Target, a DUF3783 domain-containing protein from Coriobacteriia: MAGKPQKKAARKKVKPSGPAPCAVLWGLDPSSEKGAAVRGVLREMGVVARTALPERLGDPAGAFARLPGFRQTPMPYEGPTPECDEFVLLCGLTDAQVNVFLARSREAGCVVGPKALLNKVNRAWPLVRLIEAVAGEHAATSARADSD

Starting minibinder, 82 residues: SIFDNVGGKSLEEVFELLAAMAAKTRYPSYKKYLKKNVFGDISEKARKEGLAEFLDQLEPYEKFFSEREKELMKLLKEAVSQ

Co-folded model of the target and the binder:
């Protein structure tokens, strides 16, 4: 019978909309040690893992998250694979959930450098383009993080 | 094992049914994924993760599955949830 009171809710809550949270994984297959570790963290958090198959690299990033209006393409992707070896796209997670993922990945020794959050801009991008863009940002960020 | 309760099906029959479901996607990589990440020489934890992910990604194709394929999918979804 006892409920969980929300003492900090001073204003009306807006219901979140959209599909359940998920993570799109490139280069992190379940059979690999790192891929299995990342998936373990995601499972503990209730976040569905989805492998990006090479044939689907041309699909909009939003299609992997099953956003309404975003569909996998009718033809498989036939272009070059990205040079990025691993990548994680986090979809539909709150800021708190993202922080938990980062902390748990660190604790488990499976930090994936190239990462992105799905948003209103990148959800329309072919996944391969998003991976390539993030790989460049990750390289620049890693170089800057050694400022001391 | 996640294959212990599959309604009396042999492991070979389970593979054949899952491969038939993979064929409905028309992406060759799904059958390769199944061989590597579900039926490969891997840990039971990796196998459970691989199967859970495979079943989740098949959801848009369920309308093309036979009765036997749907039944197996239901049993395996329960197995990976434990």

The target's site spans helical residues (R39, R43, P54, E55, R56), a strand (A49 to T51) and loops (D29 to S31, L53, R66, Q72, P76). All structures and binding effects here come from prediction rather than experiment. Mutations are always in the binder, and each mutant is compared with the parent sequence, the best design so far.

Problem: K45, in helix 3, has no steady target contact. I need a binder at least as good as the parent sequence. Does K45E clear that bar?

Solution: Yes, it is predicted to roughly match it, but is not kept. E45 forms a salt bridge with target R43, while binder E49 stops packing there, perhaps cancelling the gain.

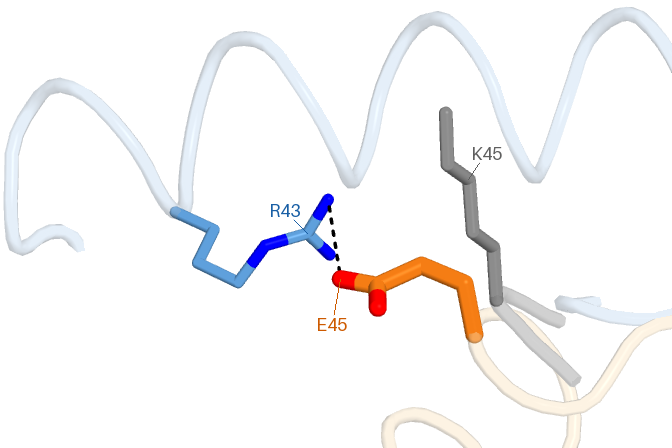
K45E beside target R43, with the old side chain gray, the new one orange and the target blue. Here and below, any dashes link polar atoms that lie close in one sampled model; a bond that most other predictions lack is treated as absent in the text.

Problem: E49, in helix 3, packs against target R39 and R43, forming a salt bridge with the latter. Is E49D harmful or helpful?

Solution: Very helpful, the prediction says, and it is kept. D49 retains the bridge and the R39 contact, and binder K45 now lies against R43. The shorter acid may let the helix sit better.

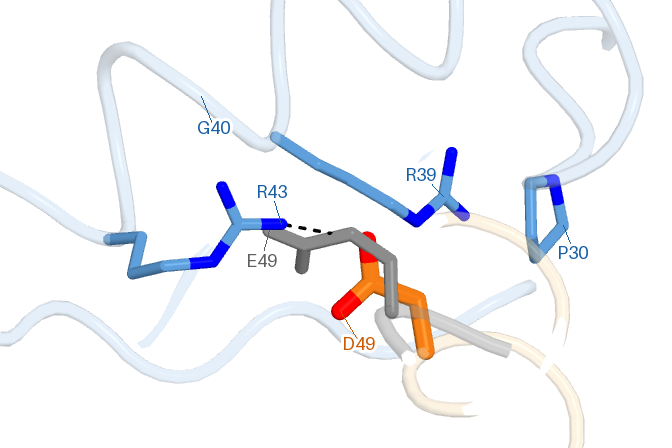
E49D with target P30, R39 and R43.

Problem: S29, in helix 2, hydrogen-bonds to target E55 through side chain and backbone. With S29N, would the binder become poorer?

Solution: Yes, a poorer one is predicted. N29 keeps both bonds and adds packing, so the contacts leave the drop unexplained.

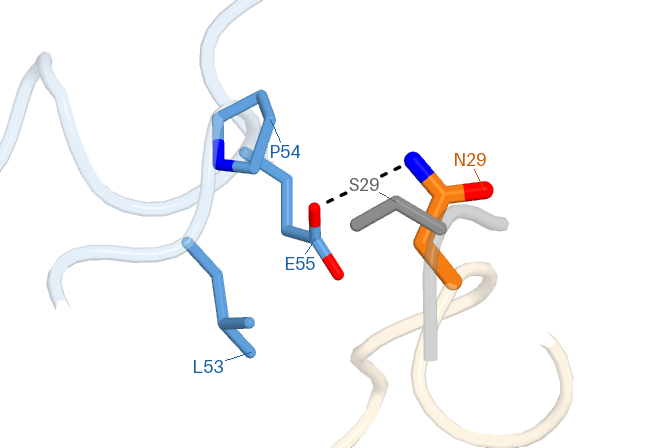
S29N with target L53, P54 and E55.

Problem: Loop residue R26 only grazes target P76. Could R26Y tighten the hold?

Solution: No, a far looser hold is predicted, with no reliable placement of the binder. So slight a contact does not explain this.

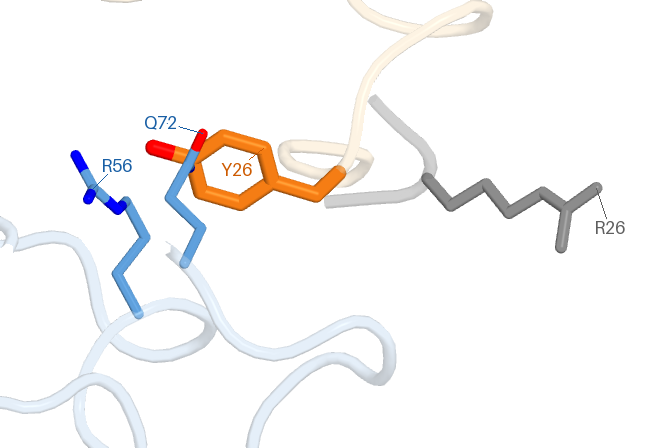
R26Y overlaid on the parent's pose, near target R56 and Q72.

Problem: N37, in helix 2, hydrogen-bonds to target D29 and S31 and packs on P30; K77, in helix 4, has no steady contact. What verdict would you give N37L with K77R?

Solution: Unfavourable; predicted binding falls sharply. L37 merely brushes P30, and R77 stays clear of the target. Leucine's side chain cannot hydrogen-bond, a likely cause, though neither mutation is tested alone.

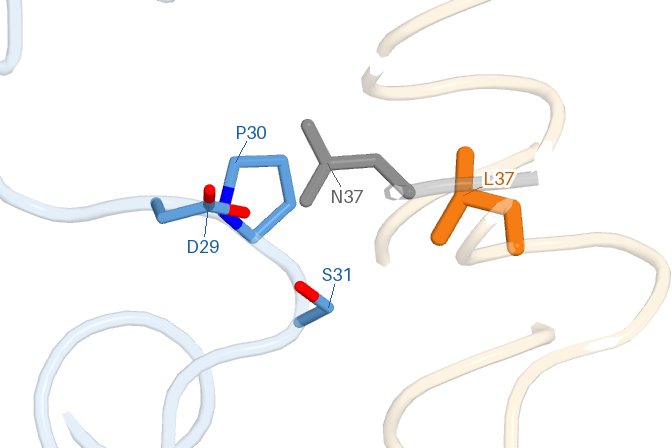
N37L with target D29, P30 and S31.

Problem: Loop residue Y27 rests on target E55, R56 and P76 and hydrogen-bonds to Q72. K36, in helix 2, forms a salt bridge with target D29. Does Y27S with K36E at least match the parent sequence?

Solution: No, it is predicted to fall far short, without a dependable binding position. E36 may repel D29, but the serine could share the blame.

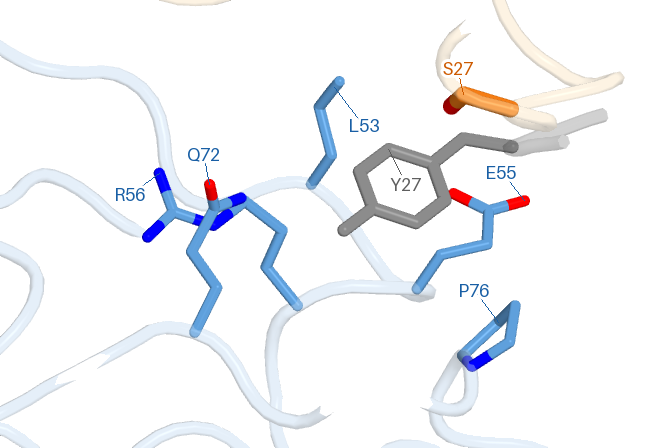
Y27S overlaid on the parent's pose, near target E55, R56, Q72 and P76.

Problem: Y27 has those same contacts, and Q57, in helix 3, hydrogen-bonds to the backbone of target T51. Is Y27N with Q57N harmful or helpful?

Solution: Helpful, by prediction, and both are kept. N27 touches only E55, N57 preserves the backbone bond, and binder Y33 gains packing on target P30 and L53. Smaller side chains may allow closer seating, though credit belongs to the pair.

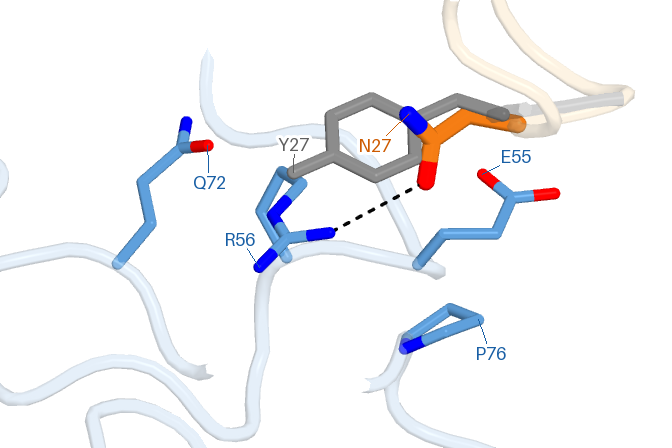
Y27N with target E55, R56, Q72 and P76.

Problem: N27 packs on target E55, while S29 bonds to it and now touches P54. Suppose N27T and S29N were present. Would the binder become poorer?

Solution: Yes, far poorer in the prediction, which finds no trustworthy complex. S29N was already unfavourable alone; threonine's share is unknown.

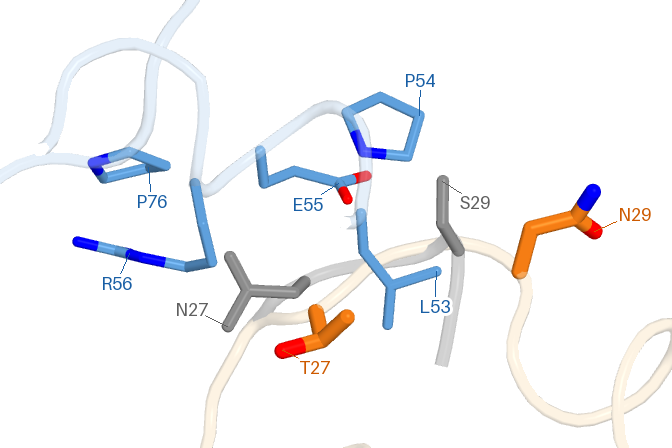
N27T and S29N overlaid on the parent's pose, near target P54 and E55.

Problem: K36 pairs with target D29, and G50, in helix 3, skims target P30. Could K36D with G50N tighten the hold?

Solution: No, the expected hold is far looser and the placement uncertain. Again an acid would face D29, and asparagine might also crowd the space glycine leaves.

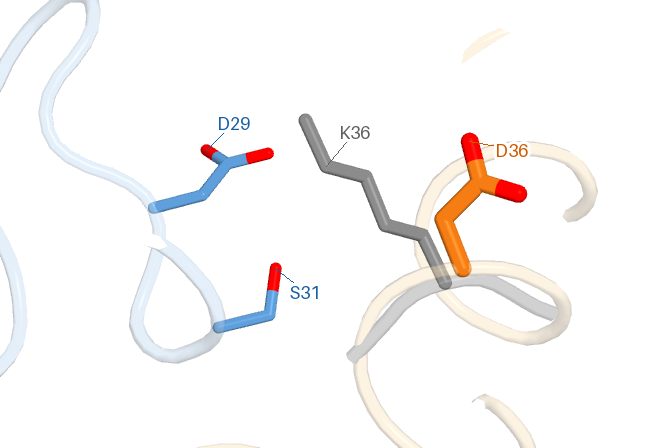
K36D overlaid on the parent's pose, near target D29 and S31.

Problem: Y33, in helix 2, lies on target P30, T51 and L53. D56, in helix 3, forms salt bridges with target R50 and R66. What is your verdict on Y33D with D56S?

Solution: Unfavourable; predicted binding drops steeply, and no convincing arrangement emerges. Losing the ring's packing, the acid's charge or both could be responsible.

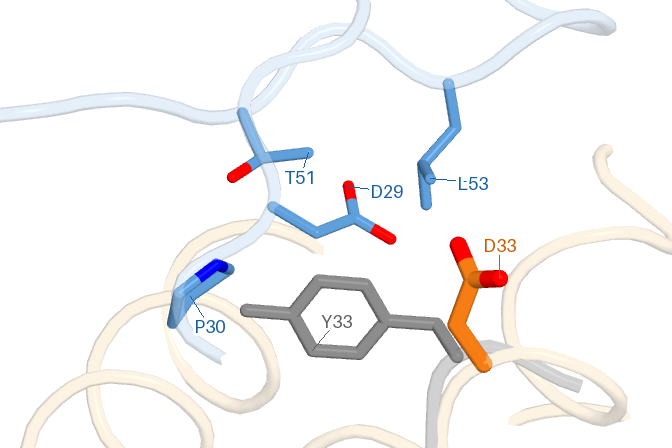
Y33D overlaid on the parent's pose, near target P30, T51 and L53.

Problem: S29 holds target E55, and Y33 covers target P30, T51 and L53. I need to equal the parent sequence or better. Does S29Q with Y33F qualify?

Solution: No, it is predicted to miss by far, with no reliable docking. Glutamine may be too long, or the tyrosine hydroxyl may matter; the pair cannot tell us which.

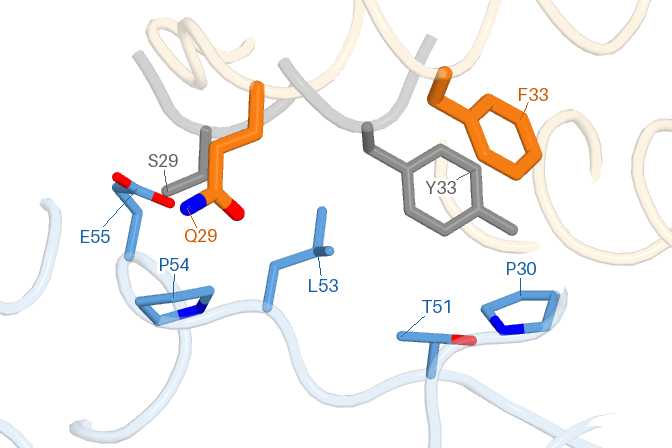
S29Q and Y33F with target P30, T51, L53, P54 and E55.

Problem: N27 and S29 both contact target E55. Is N27H with S29F harmful or helpful?

Solution: Very harmful, by prediction, leaving the binder's position unresolved. Two rings may crowd this spot, and phenylalanine lacks serine's hydrogen-bonding hydroxyl.

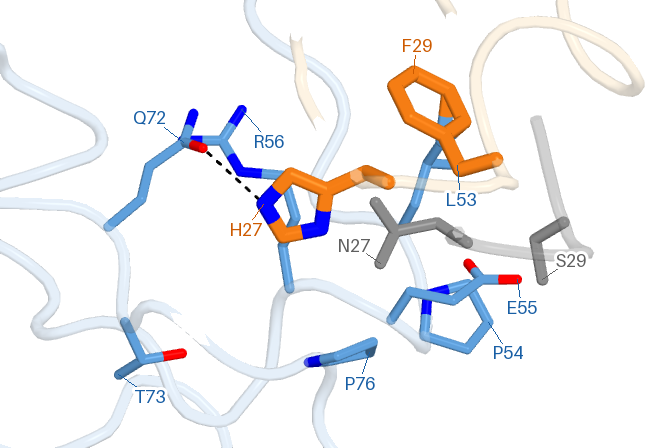
N27H and S29F with target P54, E55, R56 and Q72.

Problem: In the current parent sequence, K45 lies against the like-charged target R43. Would K45E make this binder poorer?

Solution: No, a better one is predicted, and the mutation is kept. E45 forms a salt bridge with R43, and binder N57 gains packing on target L53. Unlike in the starting design, there is now an apparent repulsion to relieve, which may explain the different result.

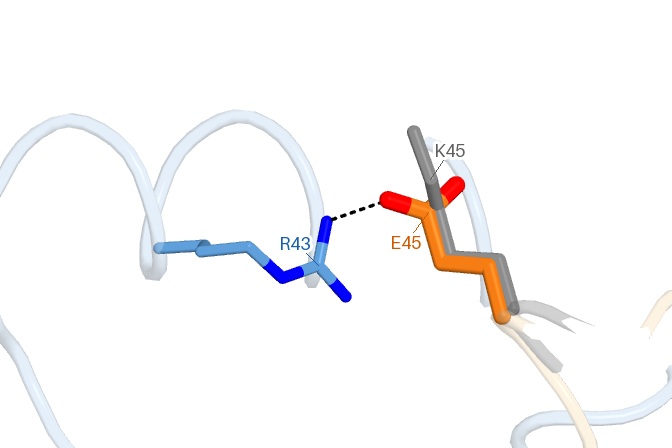
K45E with target R43.

Problem: D49 packs on target P30 and R39 and pairs with R43. Could D49F tighten the hold?

Solution: No, the modelled hold is far looser. F49 packs on target A36, R39 and R43 but cannot form the salt bridge. Binder S29 and N37 each lose a hydrogen bond, suggesting that the ring displaces helix 2.

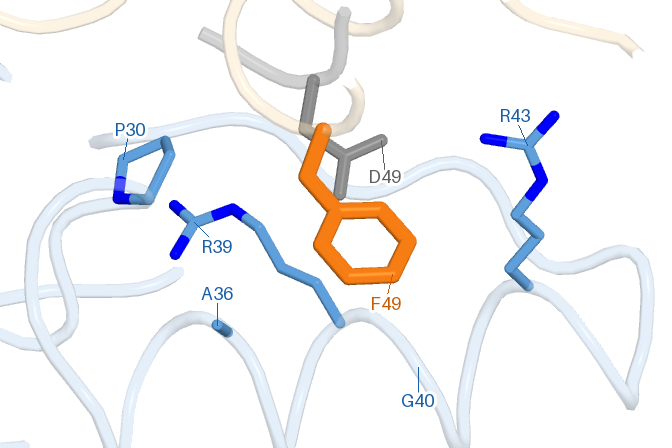
D49F with target P30, A36, R39 and R43.

Problem: D56 forms salt bridges with target R50 and R66. What verdict would you give D56E?

Solution: Unfavourable; computed binding goes far down. Both bridges survive, but binder Y33 leaves target P30 and L53, and S29 leaves P54. The extra length may push the binder out of register.

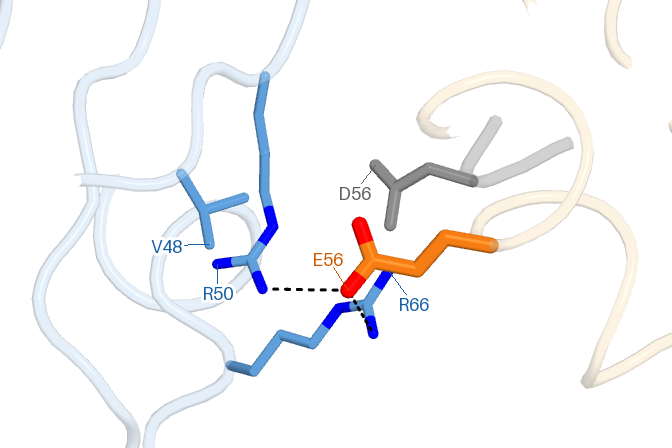
D56E with target V48, R50 and R66.

Problem: A46, in helix 3, lightly touches target P30. Does A46V do at least as well as the parent sequence?

Solution: No, it is predicted to fall far short. V46 reaches target S31, while binder Y33 loses target T51 and L53. The added bulk probably wedges the surfaces apart.

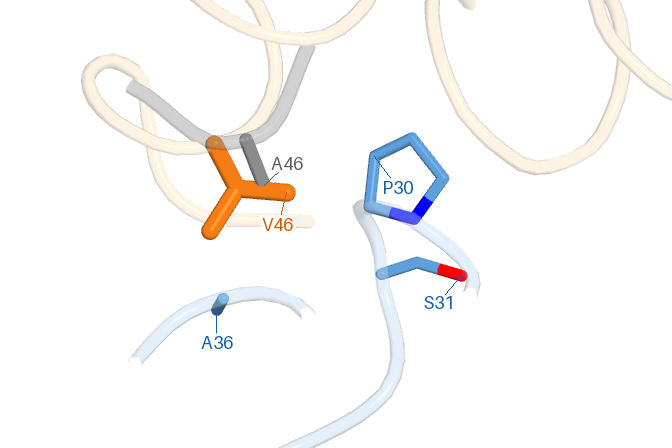
A46V with target P30, S31 and A36.

Problem: S29 packs on target P54 and hydrogen-bonds to E55. Is S29T harmful or helpful?

Solution: Very harmful, according to the prediction. T29 keeps every contact and adds packing on E55, so the contacts offer no explanation. As with asparagine, extra size may be the trouble.

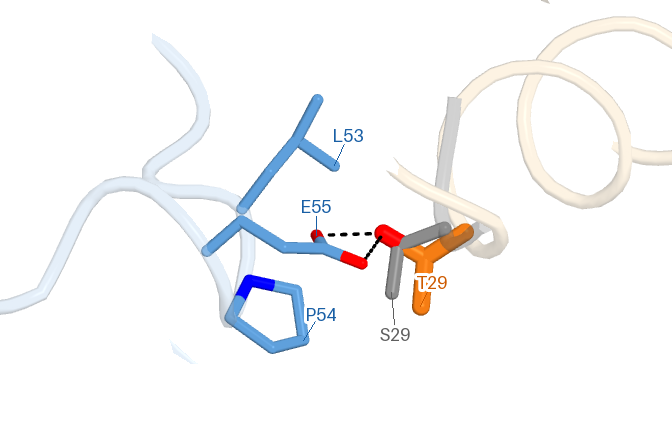
S29T with target L53, P54 and E55.

The best design carries Y27N, K45E, E49D and Q57N. It is predicted to bind far better than the start, with a confidently modelled interface.

Its sequence: SIFDNVGGKSLEEVFELLAAMAAKTRNPSYKKYLKKNVFGDISEEARKDGLAEFLDNLEPYEKFFSEREKELMKLLKEAVSQ

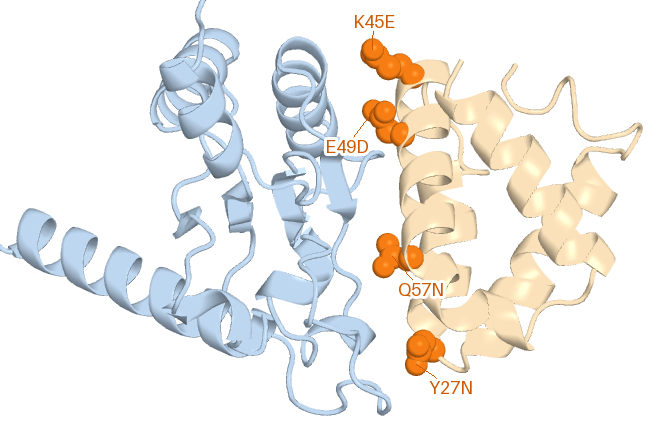
The final complex, with the target pale blue, the binder pale orange and the changed side chains as orange spheres.

The predictions favour an acidic helix 3 facing the target's arginines: E45 and D49 at R43, E53 at R39, D56 at R50 and R66, and E59 at R66. Length matters too, with aspartate preferred over glutamate at 49 and 56. Binder E53 and N57 also hydrogen-bond to the backbone of target T51.

On helix 2, the favoured design keeps a small serine at 29 for target E55, tyrosine at 33 over target P30, T51 and L53, lysine at 36 for target D29, and asparagine at 37 for target D29 and S31. Support for 33, 36 and 37 comes from contacts and paired mutations, and the asparagines at 27 and 57 are likewise supported only together.

The predictions argue against larger side chains at 29 and 46, tyrosine at 26, phenylalanine at 49 and probably acids at 36. This target seems to want complementary charges on side chains of the right length, and an added contact does not by itself mean better predicted binding.